Nanobody replacements against a YlxR domain-containing protein

The target is a YlxR domain-containing protein from Bradymonadales: MYVEGHGLIHDLRRKAPGRGVWVHSDPNCLTAAVERGGFHRSLKQRLELPTAEALIAQVHAGARRRLEEALQVAMRARATFLGQTFVKEAMRQDTVAALIIASDAGESTRMKFASNAQRKGITVIDLWTGAELGQWARGEAFVSVVGICAGPQAERFLQHWKRLEAHIATPKT

The starting binder is a nanobody, numbered sequentially along its chain: QVQLQESGGGLVQPGGSLRLSCAASGTGARLNAMGWYRQAPGKERELVASINSDGRTKYAESVEGRFTISRDNVKNTLYLQMNSLKPEDTAMYYCRDLIRLSWGQGTQVTVSS

In silico complex, binder last:
């Protein structure tokens, strides 16, 4: 499946034998008039952008966007706890299925919440800044922690997290 | 911001061993799914070993049985134990966070008599 755009894209091993990507394949004949002049710098640059790595990056970026969207859906459905006080209490009550810590949260905040989550077996994600989390939480300036309430939204969010991990690069066997 | 620092590279004779480390540092650093890449002179950077967040590992055929990737989630440190080193293992070795797609600075491994 060589579709560029949204959605899950199969890795190169499964889509087409010996053919990984259609990125620039339609324009593979553009200044590839280089066929007559040998290897040009621009053709070399275009050929040196082999689509395998670009496709892997595109799949990863898509999976990451899906994860962000799932968090935002959880926020709109009011299935999240925002901020340290609410998240701390929700964790004490064992109602948090996934914990998000701002990537730029202060060290004391990160240590407190990450250690508590580890003790409780709660998955921790720290991919977004407090400003990004605040933006998604209806324009807050900064949100340092978010808890996703156990339930369907948390299950969907964690499914996307699993997919993101599944779309990482793996060694050739 | 999480930063990755490799160490443990050096010069070693064929058949020798080295242990590479990659420390994740910065405010509240933690490891995601991680990988070790290497780049030999004139070649593309290749992924030689990976470990996901729950500890499952995978290896390139060229290093399987000789290299062991591991992680310490308390110290947020990634390791690569390299045994039975060969001249073709000579490369710059990089750790990478496979979720954030961020790179360490690299550490040189040279296998030569």
């Amino acid at each position: 499946m060589y579709v560029e755009g949204h959605g899950l894209i199969h890795d190169l091993r499964r889509k087409a034998p010996g053919r990984g990507v259609w990125v620039h394949s339609d324009p593979n004949c553009l200044t590839a008039a280089v066929e007559r002049g040998g290897f040009h710098r621009s053709l070399k640059q275009r050929l040196e952008l082999p689509t395998a790595e670009a496709l892997i990056a595109q799949v990863h970026a898509g999976a990451r966007r899906r994860l962000e969207e799932a968090l935002q859906v959880a926020m709109r459905a009011r299935a999240t706890f925002l901020g340290q006080t609410f998240v701390k209490e929700a964790m004490r009550q064992d109602t948090v299925a996934a914990l998000i810590i701002a990537s730029d949260a202060g060290e004391s905040t990160r240590m407190k919440f990450a250690s508590n989550a580890q003790r409780k077996g709660i998955t921790v994600i720290d991919l977004w800044t407090g400003a990004e989390l605040g933006q998604w939480a209806r324009g807050e300036a900064f949100v340092s922690v978010v808890g996703i309430c156990a339930g369907p939204q948390a299950e969907r969010f964690l499914q996307h997290w699993k997919r993101l991990e599944a779309h990482i690069a793996t060694p050739k066997t | 911001q999480v930063q990755l620092q490799e160490s443990g590279g050096g010069l070693v004779q064929p058949g020798g061993s080295l242990r590479l480390s990659c420390a994740a540092s910065g405010t509240g650093a933690r490891l995601n799914a991680m990988g070790w890449y290497r780049q030999a002179p004139g070649k593309e950077r290749e992924l030689v070993a990976s470990i996901n967040s729950d500890g499952r590992t995978k290896y390139a055929e060229s290093v399987e049985g000789r290299f062991t990737i591991s992680r310490d989630n308390v110290k947020n440190t990634l390791y690569l134990q390299m045994n039975s080193l060969k001249p073709e293992d000579t490369a710059m070795y990089y750790c990478r966070d496979l979720i954030r797609l961020s790179w360490g600075q690299g550490t040189q491994v040279t296998v030569s008599s």

Every structure and binding change here is a computed prediction, not a measurement.

Q: The starting binder is our first reference, and its S50, in CDR2, grazes target P171. With S50I, does the binder become less sticky?

A: No, it is predicted to be about equally sticky, so the reference stays. The pose shifts, bringing binder I50 and N52 against target A169, while binder T27, R30 and L47 lose some packing. The gains and losses may cancel.

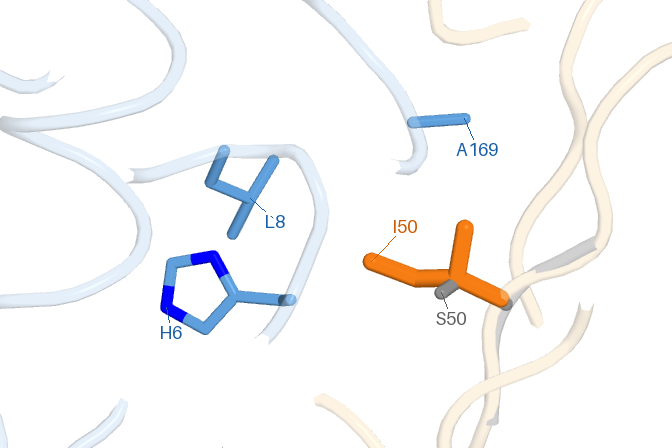
S50I near target H6, L8 and A169, with the old binder laid onto the new pose, the old side chain gray, the new one orange and target residues blue. Each close-up shows one of several predicted models, with close polar atoms joined by dashes; the discussion ignores those that don't recur across predictions.

Q: Does the S50E mutant, with a negative charge at that same spot beside target P171, hold on more tightly?

A: Seemingly not; its predicted grip loosens greatly, and it cannot be placed reliably. A carboxylate may be costly to strip of water beside this largely nonpolar stretch.

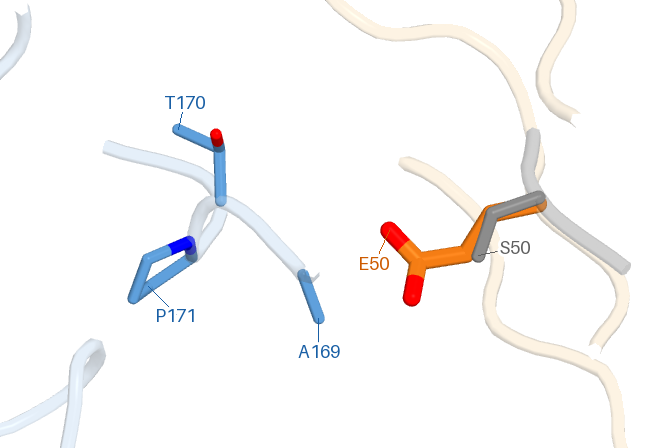
S50E beside target A169, T170 and P171.

Q: In CDR3, binder I99 nestles among target L127, W161, L164 and E165, and its backbone hydrogen-bonds to target H60, on which binder L101 rests. What happens to binding if we go with I99Q and L101Y?

A: Predicted binding gets much weaker, with no trustworthy pose. Polar glutamine probably suits the greasy patch poorly, but either replacement could be responsible.

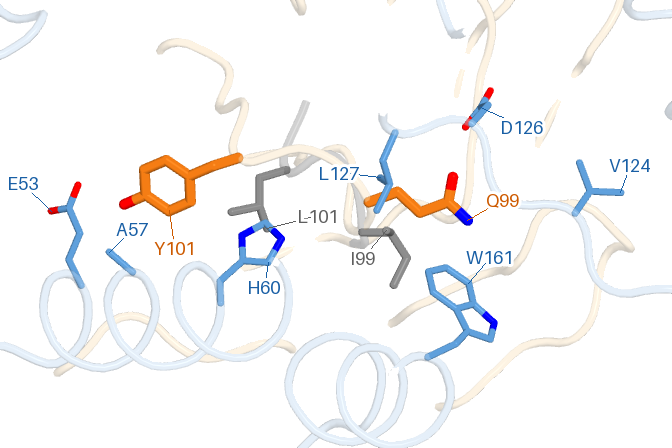
I99Q and L101Y with target residues including A57, H60, L127 and W161.

Q: Binder Y59 only brushes target P171, K172 and T173, whereas binder I99 occupies that greasy patch. Is the mutant with Y59I and I99N better, worse or the same as the reference?

A: Far worse, by prediction, and no convincing complex emerges. A polar amide at position 99 is again a suspect, though Y59I cannot be cleared.

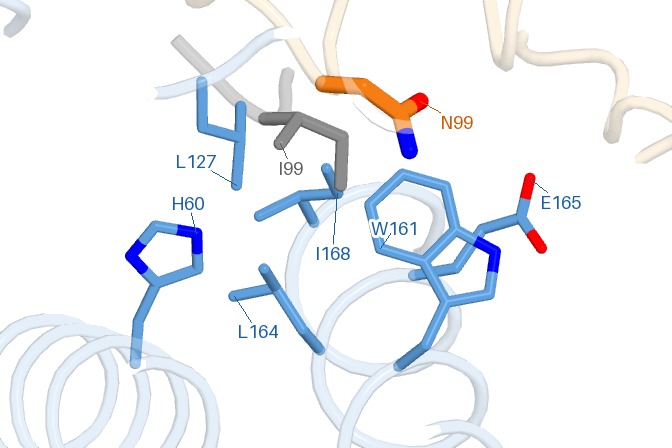
I99N among target H60, L127, W161, L164, E165 and I168.

Q: Binder G28, in CDR1, skims target R110, and binder K58, in CDR2, lies against target T170 and P171. In which direction do G28S and K58I push binding?

A: Steeply downward, in the prediction. Without a dependable pose, the contacts cannot explain the drop or assign it to either replacement.

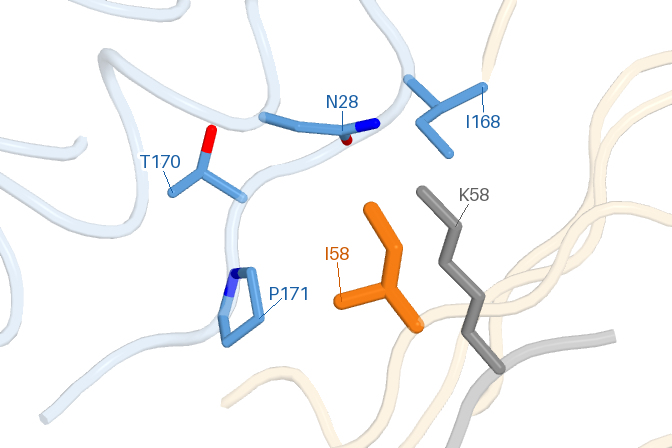
K58I near target N28, I168, T170 and P171.

Q: Binder T57, in CDR2, has no lasting contact with the target, and binder L101 leans on target H60. With T57H and L101W, does the binder become less sticky?

A: No, it is predicted to become much stickier, and this mutant is the new reference. Binder W101 spreads over target I56, A57 and H60, while binder H57 just reaches target I168. Binder Y37 gains a hydrogen bond and packing with target E53, and binder S50 meets target A169, though some packing elsewhere is lost. The broad indole plausibly covers this helix better than leucine, but the two replacements are not tested apart.

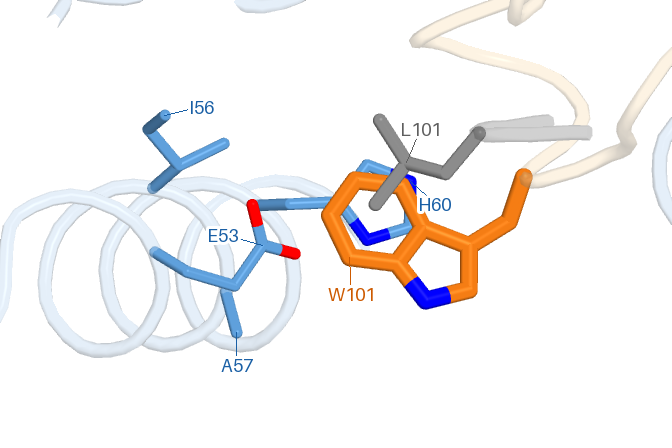
L101W against target E53, I56, A57 and H60.

Q: Binder T27, in CDR1, now hydrogen-bonds to target E107, bonds to target R110 through its own backbone, and rests against target R110 and M111. Does the T27G mutant hold on more tightly?

A: Seemingly yes; predicted binding improves, and T27G joins the reference. The glycine backbone hydrogen-bonds to both target E107 and R110, and binder K58 gains packing with target P171. Removing the side chain may let the loop settle more comfortably against the helix.

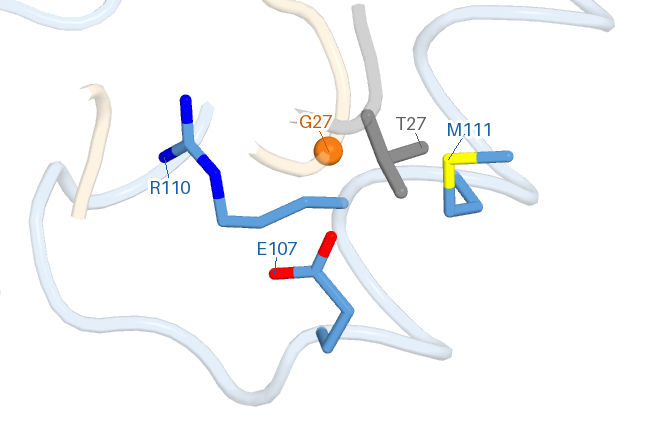
T27G beside target E107, R110 and M111.

Q: Binder G28 lightly touches target R110, M111, A114 and D126. Binder I99 sits against target L127, W161 and L164, its backbone bonded to target H60 and R64. What happens if we go with G28Y and I99T?

A: Computed binding gets far weaker, and the pose becomes uncertain. Tyrosine may crowd the loop, or the smaller, more polar threonine may underfill the patch, or both.

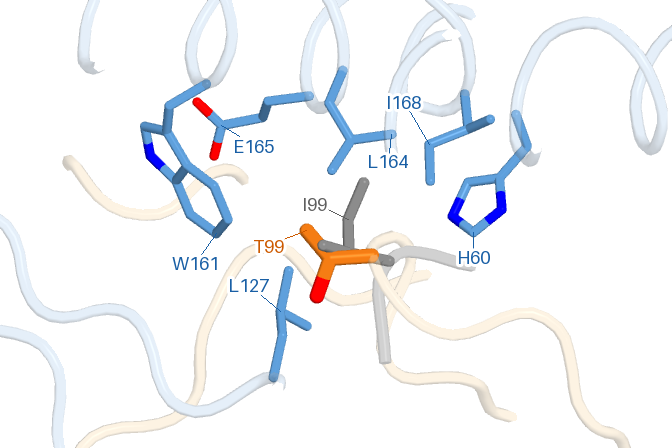
I99T among target H60, L127, W161, L164, E165 and I168.

Q: In CDR2, binder S53 scarcely meets target E165, while binder K58 lies along target I168, T170 and P171 and hydrogen-bonds to that threonine. Is the mutant with S53Y and K58I better, worse or the same as the reference?

A: Better, by prediction, and both replacements are carried forward. Binder Y53 rests on target E165, and binder I58 on target T170. The pose shifts, letting binder N52 engage target A166, H167 and I168, while binder R30 and L47 give up contacts. The gain may come from this reseating of CDR2. K58I is evidently tolerable here, which casts suspicion on G28S in the earlier pair, although the surrounding sequence differs.

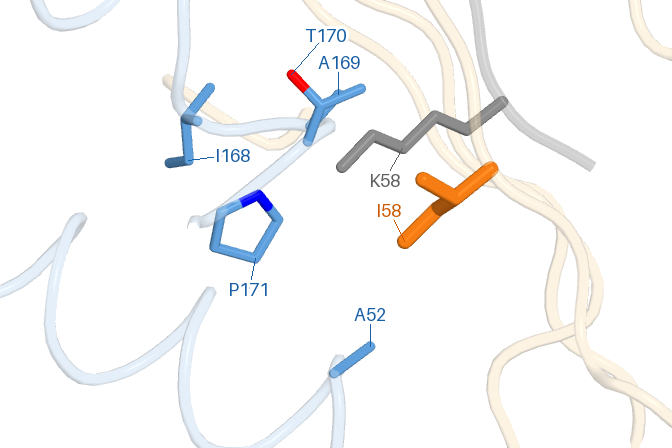
K58I near target A52, I168, A169, T170 and P171.

Q: Binder N32, in CDR1, makes only glancing contact with target W161. In which direction does N32Y push binding?

A: Sharply downward, as modelled. The tyrosine does lie against target W161 and hydrogen-bond to target V124 and D126. However, the pose moves, binder Y37 loses its packing with target E53, and binder S50 lets go of target A169. The new contacts seem to cost more than they bring.

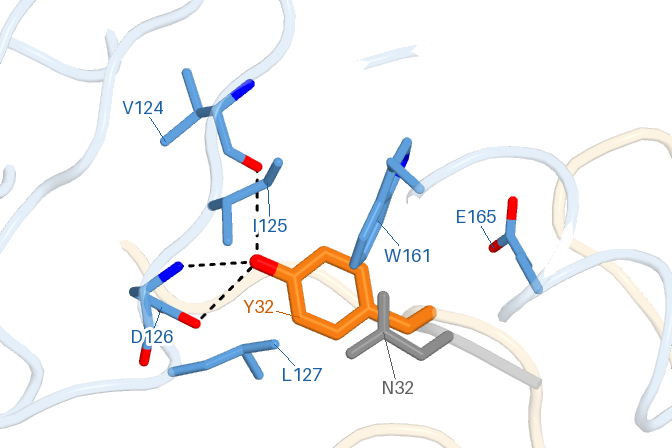
N32Y with target residues including V124, D126 and W161.

Q: In the reference, binder S50 sits against target A169 and hydrogen-bonds to its backbone. With S50K, does the binder become less sticky?

A: Yes, it is predicted to be far less sticky, with no reliable placement. Both charges have now fared badly here, while isoleucine was tolerated in the starting binder, suggesting that the site resists long, charged side chains.

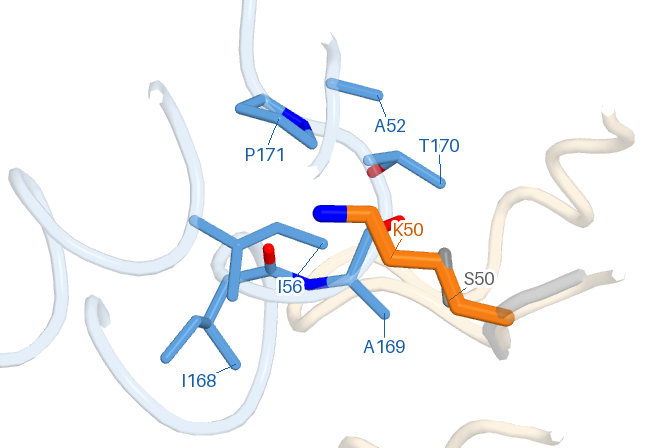
S50K laid onto the earlier design's pose, near target A52, I56 and I168 through P171.

Q: Binder G27 bonds through its backbone to target E107 and R110. Binder N52 hydrogen-bonds to target T170 and the backbone of target A166, I168 and A169, and also touches target H167. Does the mutant with G27A and N52R hold on more tightly?

A: Seemingly not; its modelled grip loosens. Binder A27 keeps the backbone bonds and adds packing. Binder R52 lies against target A166 and T170 but retains only the hydrogen bond to A166, and binder R56 loses its bonds to both. The disrupted network is a likely cause, though G27A may contribute.

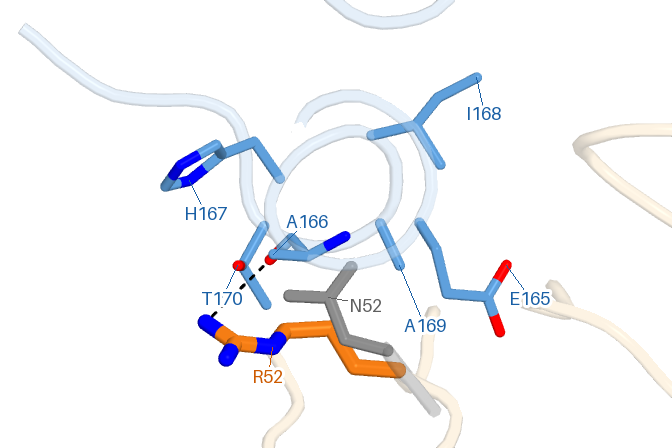
N52R along target E165 through T170.

Q: Binder R56, in CDR2, hydrogen-bonds to target T170 and the backbone of target A166. What happens if we go with R56V?

A: Nothing really; predicted binding is roughly unchanged, and the reference keeps R56. Valine only grazes target T170, and binder R30 and N52 lose some contacts, but the backbones of binder A33 and Y53 gain hydrogen bonds to target E165. These may compensate.

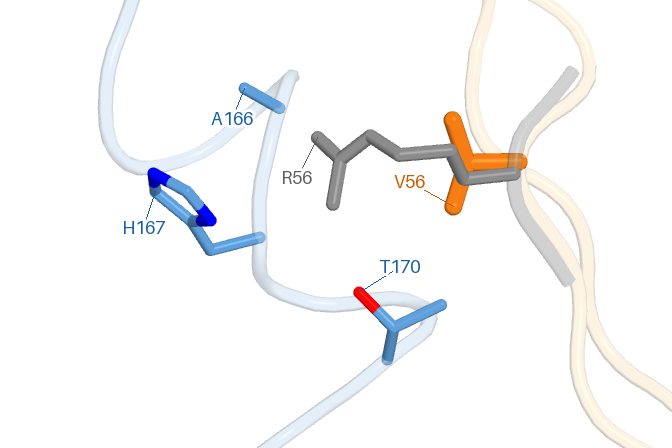
R56V beside target A166, H167 and T170.

Q: Binder N52 has its web of hydrogen bonds along the target stretch from A166 to T170. Is the N52Y mutant better, worse or the same as the reference?

A: Much worse, as computed, and no credible pose is found. A bulky ring probably cannot fit where the compact amide bonds to the target's backbone.

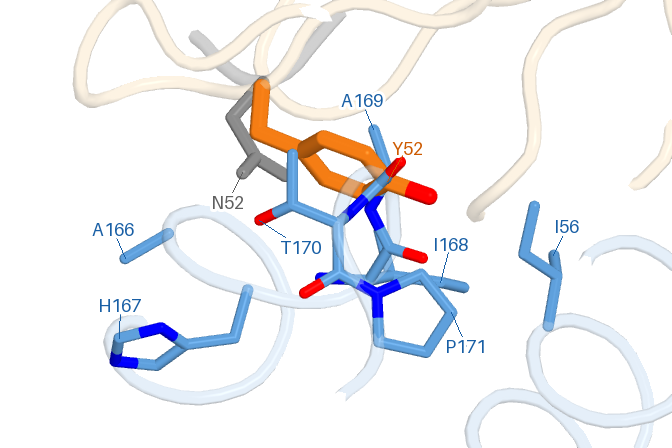
N52Y laid onto the earlier design's pose, near target I56 and A166 through P171.

Q: Binder W101 covers target I56, A57 and H60. In which direction does W101Y push binding?

A: Far downward, in the prediction, leaving the pose unresolved. An aromatic ring alone appears insufficient. Tyrosine covers less surface than tryptophan and, unlike the original leucine, brings a hydroxyl that may lack a partner.

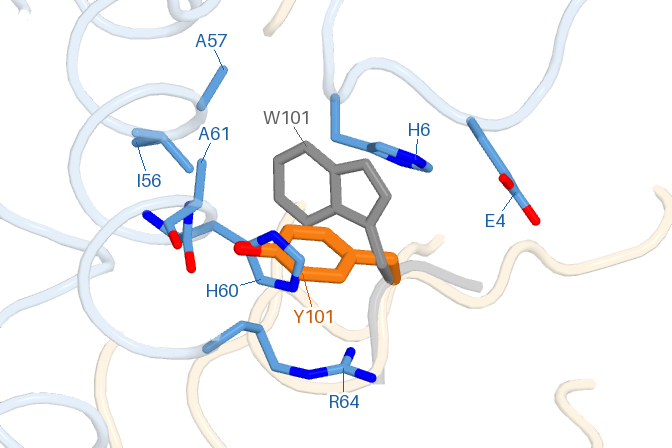
W101Y laid onto the earlier design's pose, with target residues including I56, A57, H60 and R64.

The best design overall carries T27G, S53Y, T57H, K58I and L101W, and is predicted to bind far better than the start, with a confidently modelled interface: QVQLQESGGGLVQPGGSLRLSCAASGGGARLNAMGWYRQAPGKERELVASINYDGRHIYAESVEGRFTISRDNVKNTLYLQMNSLKPEDTAMYYCRDLIRWSWGQGTQVTVSS

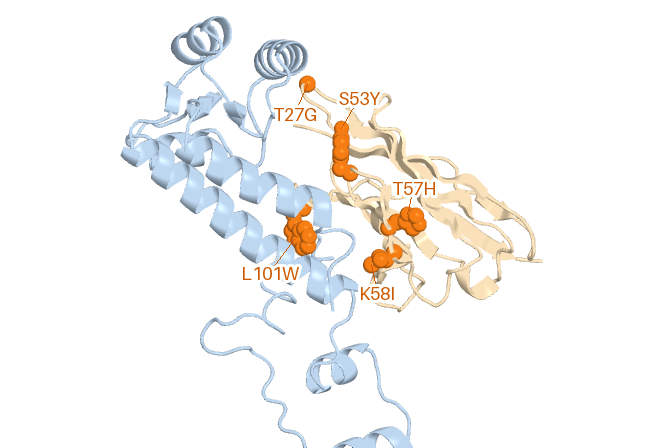
The whole final complex, with the target pale blue, the binder pale orange and side chains that differ from the start as orange spheres.

Against this target, the predictions favor a largely hydrophobic CDR3: tryptophan at binder position 101 over target I56, A57 and H60, and isoleucine at 99 against target L127, W161 and L164, although I99 is only ever replaced in pairs. Binder L98 adds nonpolar packing, and binder R100 and R30 form salt bridges with target D126 and E165 respectively, but these are untested.

In the binder's CDR2, they favor a compact asparagine at 52 to bond with the target's backbone, an uncharged residue at 50, and Y53 together with I58, while position 56 accepts arginine or valine. In CDR1, they favor glycine at 27 and, less certainly, keeping glycine at 28. They argue against charge at binder position 50, tyrosine at 32, 52 or 101, and probably polar side chains at 99.